Designing a nanobody against the ATP-dependent Lon protease of Methylobacterium

Target sequence: MNQLRLNVDLCDLAPTFRLWRHDIVHEADTAVALAAIAGGCEPSPETLARAPVLQAWRQTTNWFRQTVLAGIVSEHPTLADGLIRTSALRAIAIDLAWARTSTRFYRLGEPDILDAGAR

Starting nanobody, numbered sequentially along the chain: QVQLVESGGGLVQPGGSLRLSCAASGFTFSNTAFGWYRQAPGKQRELVARFVSPDRTNYADSVKGRFTISGDNAKNTVYLQMNSLKPEDTAVYYCNAEDRYYEFPEREGGYWGQGTQVTVSS

Nothing here was tested at the bench: all structures and effects on binding are a model's predictions.

1. The edit p.Arg100Pro is expected to hurt. In the parent sequence, meaning the best design so far, Arg100 of the binder's CDR3 loop rests against target Phe64. With proline, the nanobody cannot be placed reliably on the target. Proline restricts the backbone and has no amide hydrogen, so it may distort the loop.

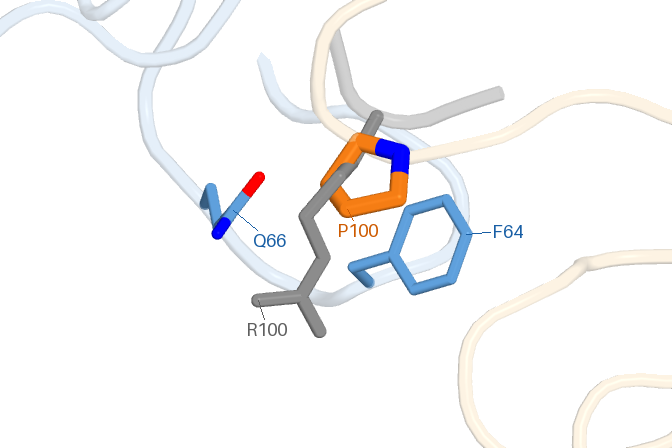
The p.Arg100Pro edit near target Phe64 and Gln66, with the old side chain gray, the new one orange and target residues blue. These views use one predicted model apiece and draw its polar contacts as dashes; the discussion ignores those that don't recur across predictions.

2. The candidate p.Ala33Thr/p.Tyr101Phe/p.Phe104Leu/p.Pro105Val is expected to be a much weaker binder. In the parent, CDR1's Ala33 sits against target Trp63 and Phe64, binder Tyr101 hydrogen-bonds to target Glu27, and binder Phe104 lies along target Arg85. The candidate enlarges the first, strips the hydroxyl from the second, removes the ring of the third and loosens the backbone at 105. No dependable complex emerges, and no single edit can be blamed.

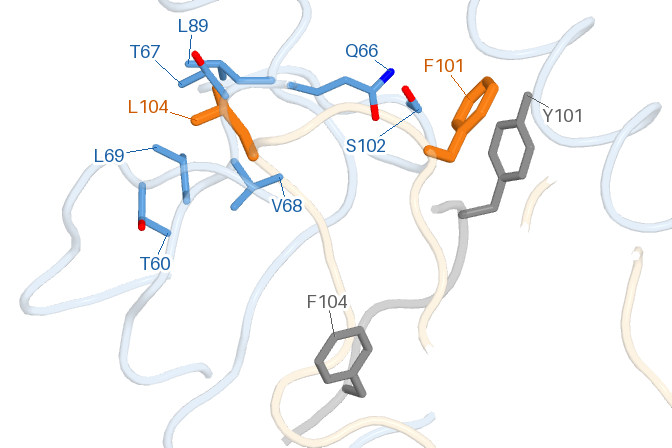
The p.Tyr101Phe/p.Phe104Leu edits, laid onto the parent's pose, with target Gln66, Leu69, Leu89 and Ser102 among the residues drawn.

3. With p.Tyr101Ser, the nanobody is more likely to bind, by the model, and this becomes the parent sequence. Tyrosine touched target Asp23, His26, Glu27 and Ser102, whereas serine only grazes target Ser87 and Thr103. Binder Thr28 also leaves target Trp20, while binder Glu103 gains packing against target His76 and Leu79. The smaller residue may let CDR3 settle differently, though the contacts do not fully explain the gain.

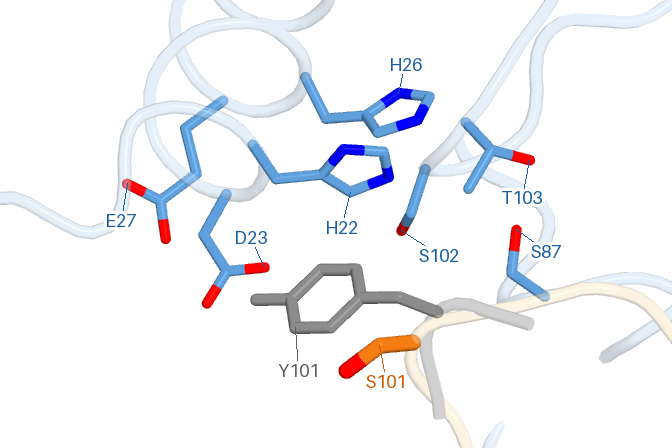
The p.Tyr101Ser edit among target Asp23, His26, Glu27, Ser87 and Thr103.

4. Shortening an acid in CDR3, p.Glu103Asp, is expected to hurt badly. Binder Glu103 forms a salt bridge with target Arg104 and hydrogen bonds with target His76, Thr103 and Tyr106. Aspartate keeps the charge but is one methylene shorter, and the predicted placement becomes unreliable. In this parent's loop, it may not reach those partners well.

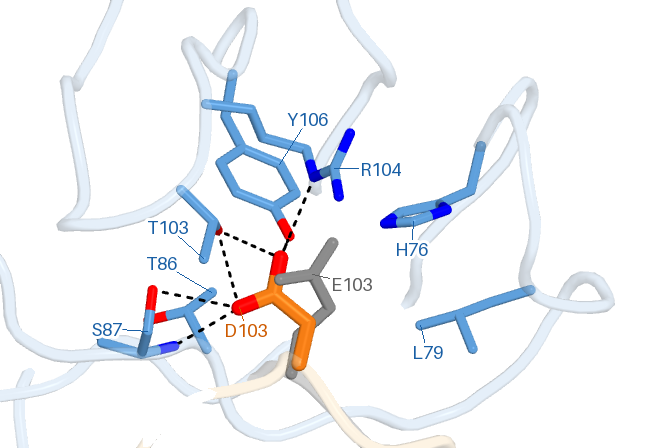
The p.Glu103Asp edit with target His76, Thr103, Arg104 and Tyr106.

5. The candidate p.Ala33Lys/p.Arg50Met/p.Glu103Asn/p.Glu106Asn is far less likely to bind, by the model. The asparagines remove the charges that paired binder Glu103 with target Arg104 and binder Glu106 with target Arg85. Lysine puts a long, charged chain where alanine met target Trp63 and Phe64, and methionine replaces CDR2's Arg50 beside that tryptophan. No convincing pose remains, and any of these edits could contribute.

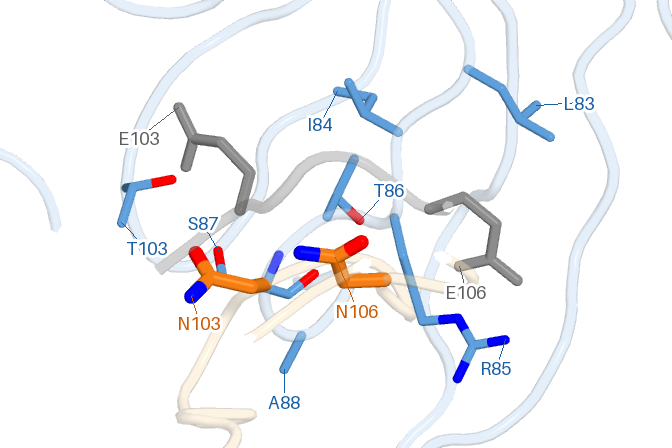
The p.Glu103Asn/p.Glu106Asn edits, laid onto the parent's pose, near target Leu83, Ile84, Arg85 and Thr103.

6. Together, p.Ser30Gly/p.Glu103Asp/p.Glu106Ile/p.Arg107Gly are expected to give a weaker binder. Binder Asp103 does reach target His76, Arg104 and Tyr106 here, but loses the glutamate's contacts with target Leu79 and Thr103. Binder Ile106 keeps the backbone hydrogen bond to target Leu83 and gives up the salt bridge to target Arg85. The glycines replace residues that hardly touched the target, although their flexibility could carry a cost.

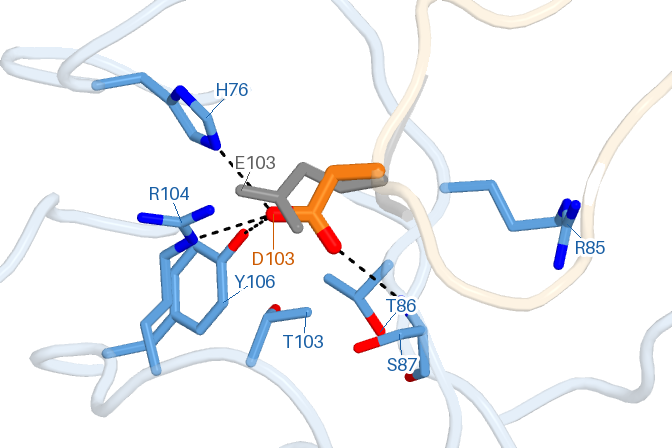
The p.Glu103Asp edit with target His76, Thr86, Ser87, Arg104 and Tyr106.

7. Combining p.Arg50Ile/p.Ser101Tyr/p.Phe104Tyr/p.Glu106Ile is expected to give a stronger binder, and all four edits are carried forward. Binder Ile50 offers target Trp63 a nonpolar surface, and binder Leu47 and Val52 now pack there too. The restored Tyr101 hydrogen-bonds to target Glu27, and binder Tyr104 keeps the backbone pairing with target Arg85. Binder Ile106 lies against target Leu83, Ile84 and Arg85, so the former salt bridge appears dispensable. Better hydrophobic packing is a plausible reason, but the credit belongs to the set.

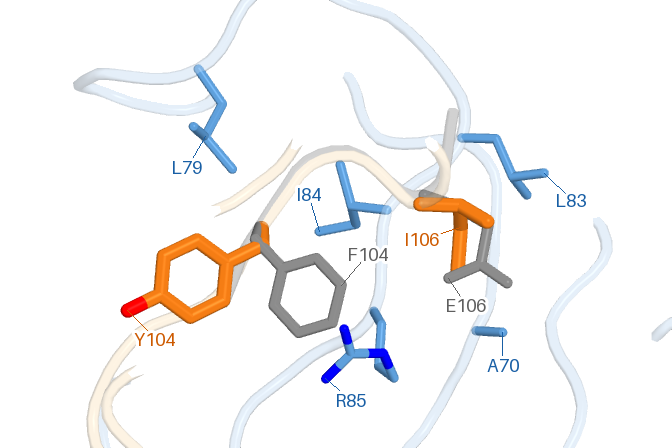
The p.Glu106Ile/p.Phe104Tyr edits beside target Leu79, Leu83, Ile84 and Arg85.

8. On this parent, p.Glu103Asp is expected to help, and it is kept. Aspartate retains the bonds to target His76, Tyr106 and Arg104. It packs less widely than glutamate but adds a hydrogen bond to the backbone of target Ser87. Binder Pro105 now meets target Leu79, and the backbone of binder Tyr101 switches from target Thr103 to His22. The same edit was very costly in candidate 4, so the preferred length of this acid seems to depend on the surrounding residues.

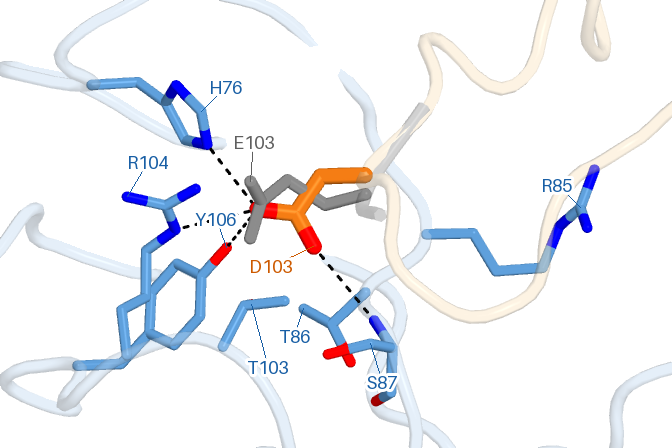
The p.Glu103Asp edit among target His76, Thr86, Ser87, Arg104 and Tyr106.

9. A much weaker binder is expected from p.Val52Ala/p.Asp103Glu/p.Pro105Arg/p.Gly109Lys. Binder Ala52 still touches target Trp63 and Phe64, with less surface to offer, and Glu103 gives up the bond to target Ser87. Binder Arg105 packs against target Ile84 where proline met Leu79, while Lys109 makes no lasting contact. Losing proline's rigidity and adding positive charge near target arginines may both matter.

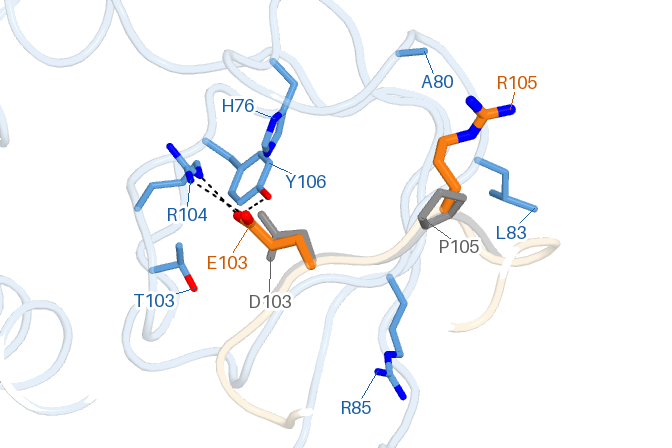
The p.Asp103Glu/p.Pro105Arg edits with target His76, Leu83, Arg85, Arg104 and Tyr106.

10. The set p.Ser30Gly/p.Ile50Arg/p.Asp103Glu/p.Arg107Asp is expected to hurt substantially. Arginine brings charge back beside target Trp63, while binder positions 30 and 107 stay at or beyond the edge of the interface. Binder Glu103 touches more of the target than aspartate did but lacks the Ser87 bond, and binder Tyr101 loses target His22 and Ser102. Undoing the edit from candidate 8 probably accounts for part of the decline.

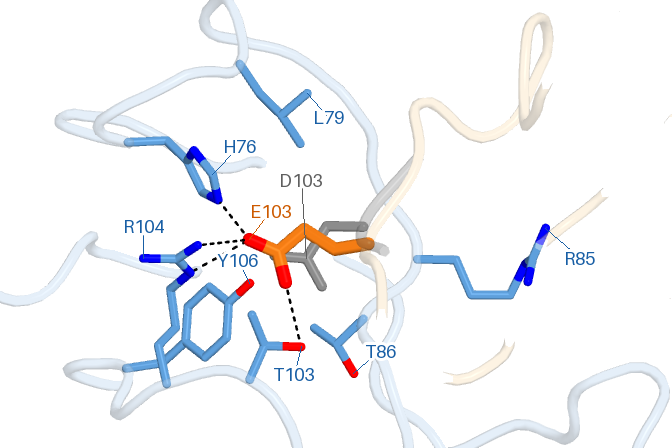
The p.Asp103Glu edit near target His76, Leu79, Thr103, Arg104 and Tyr106.

11. The edit p.Arg100Lys is expected to make little difference, and the parent sequence stays. Lysine rests against target Phe64 as arginine did. Both are long, flexible and positive, which suggests that the guanidinium group itself is not needed.

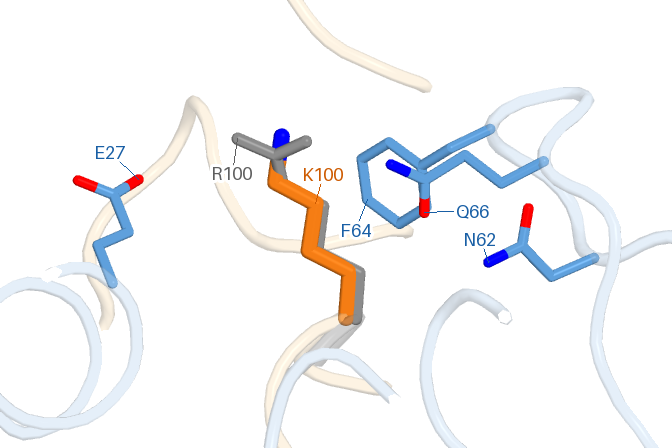
The p.Arg100Lys edit near target Glu27, Asn62, Phe64 and Gln66.

12. With p.Ile50Met/p.Val52Phe/p.Arg56His/p.Arg100Ala, binding is much less likely, by the model. Binder Met50 still meets target Trp63, but Phe52 and Ala33 lose that contact, perhaps because the new ring crowds the patch. Binder His56 gains a hydrogen bond to target Arg65, and Ala100 still touches target Phe64. Further away, binder Tyr101 loses its bond to target His22 and its packing on Glu27, hinting that the whole nanobody has shifted.

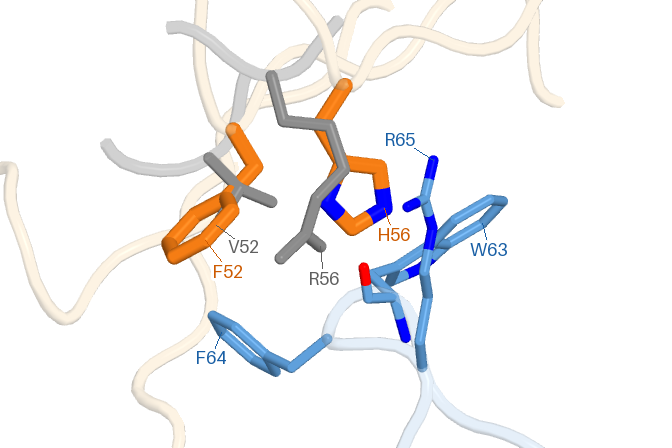
The p.Arg56His/p.Val52Phe edits beside target Trp63, Phe64 and Arg65.

13. The candidate p.Asn31His/p.Tyr101Asn/p.Tyr102Ser/p.Tyr104Glu is expected to be a far weaker binder. Binder His31 loses asparagine's hydrogen bond to target Asp23, and the smaller residues at 101 and 102 let go of target His22, Asp23 and Glu27. Binder Glu104 gains a salt bridge with target Arg85, which apparently cannot compensate. Serine at 101 helped an earlier parent, so the loss of that tyrosine alone may not explain the result.

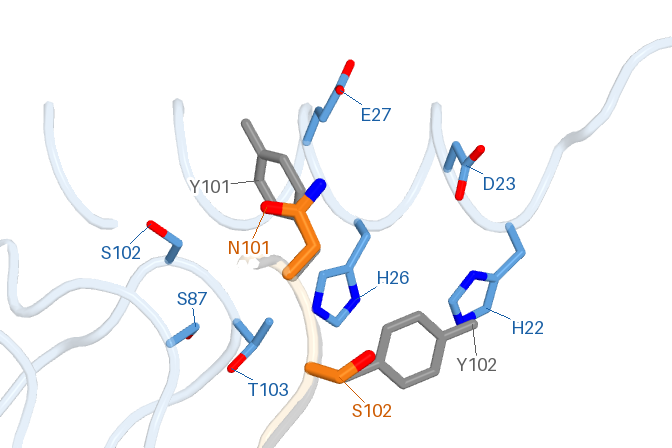
The p.Tyr101Asn/p.Tyr102Ser edits near target His22, Asp23, Glu27 and Ser87.

14. Reversing a charge in CDR2, p.Arg56Glu, leaves the nanobody about as likely to bind, by the model, and is not adopted. Binder Arg56 sits close to the like charge of target Arg65, but packs against it and hydrogen-bonds to the backbone of target Trp63. Glutamate exchanges these contacts for a salt bridge with Arg65. The gain and the losses seem to cancel.

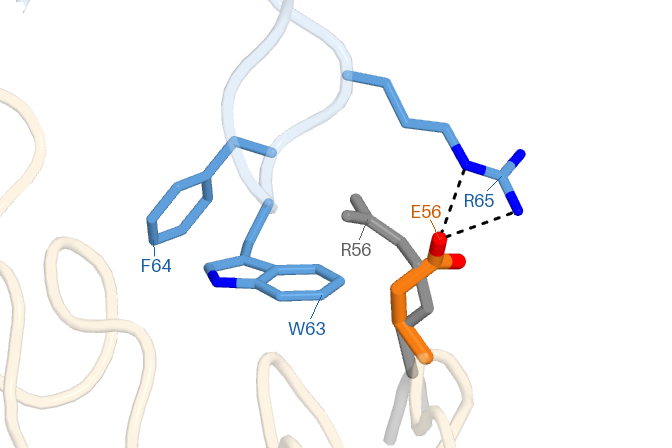
The p.Arg56Glu edit with target Trp63, Phe64 and Arg65.

15. The edit p.Arg100Tyr is expected to hurt considerably. Tyrosine still packs against target Phe64, but binder Asn31 loses its bond to target Asp23, Tyr101 its bond to target His22, and Arg56 its packing on target Arg65. A rigid, neutral ring may displace neighbors that a flexible, positive chain accommodates.

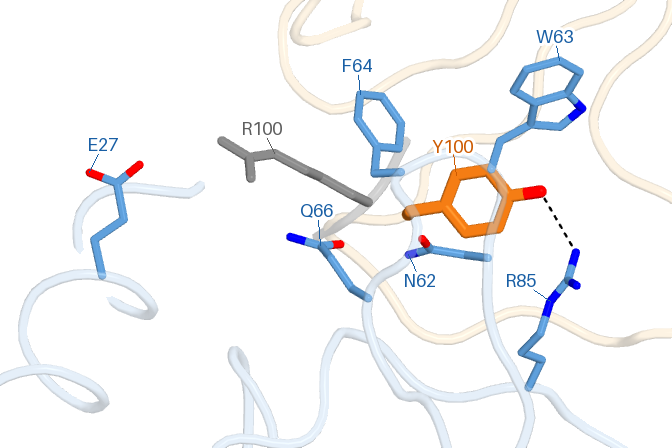
The p.Arg100Tyr edit near target Glu27, Trp63, Phe64 and Arg85.

16. With p.Tyr104Arg, a much weaker binder is expected. Binder Tyr104 pairs backbone to backbone with target Arg85, and with arginine no trustworthy pose is found. Repulsion between the arginines is plausible, as is the loss of a ring that supports the loop. Every retained design has an aromatic residue here.

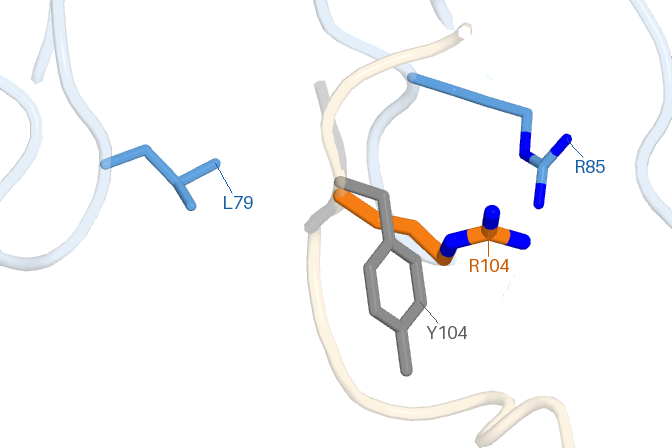
The p.Tyr104Arg edit beside target Leu79 and Arg85.

Candidate 8 is the best design overall. It differs from the start by p.Arg50Ile/p.Glu103Asp/p.Phe104Tyr/p.Glu106Ile, has a confidently predicted interface and is expected to be a much stronger binder.

Final sequence: QVQLVESGGGLVQPGGSLRLSCAASGFTFSNTAFGWYRQAPGKQRELVAIFVSPDRTNYADSVKGRFTISGDNAKNTVYLQMNSLKPEDTAVYYCNAEDRYYDYPIREGGYWGQGTQVTVSS

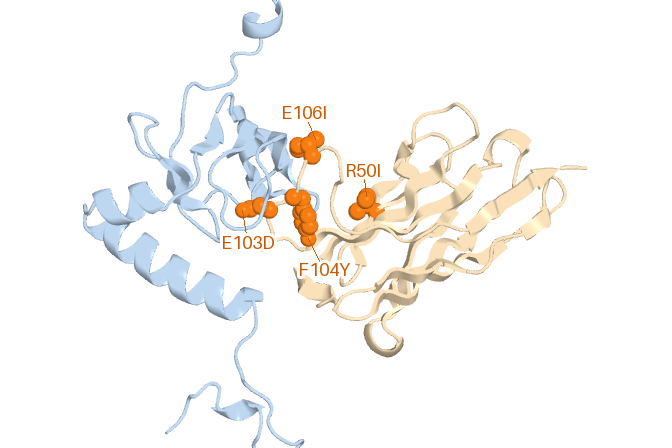
The final complex, with the target pale blue, the binder pale orange and side chains that differ from the start as orange spheres.

The predictions favor an acid at binder position 103, facing target His76, Arg104 and Tyr106, with aspartate preferred in the final loop. Next to it, they favor an aromatic residue at 104, proline at 105 and isoleucine at 106. This stretch follows target Leu79 and Leu83 to Arg85, held by backbone hydrogen bonds and supported by a salt bridge from binder Glu98 to target Arg85.

Target Trp63 and Phe64 are best covered by compact nonpolar side chains, namely binder Ala33, Leu47, Ile50 and Val52, with arginine or lysine at 100. Binder Asn31, Tyr101 and Tyr102 engage target His22, Asp23 and Glu27, although the value of Tyr101 depends on context. Binder position 56 accepts either charge.

The predictions argue against proline or tyrosine at binder position 100 and arginine at 104. Larger residues at 33 or 52 and a neutral residue at 103 also look unfavorable, though these were tried only alongside other edits.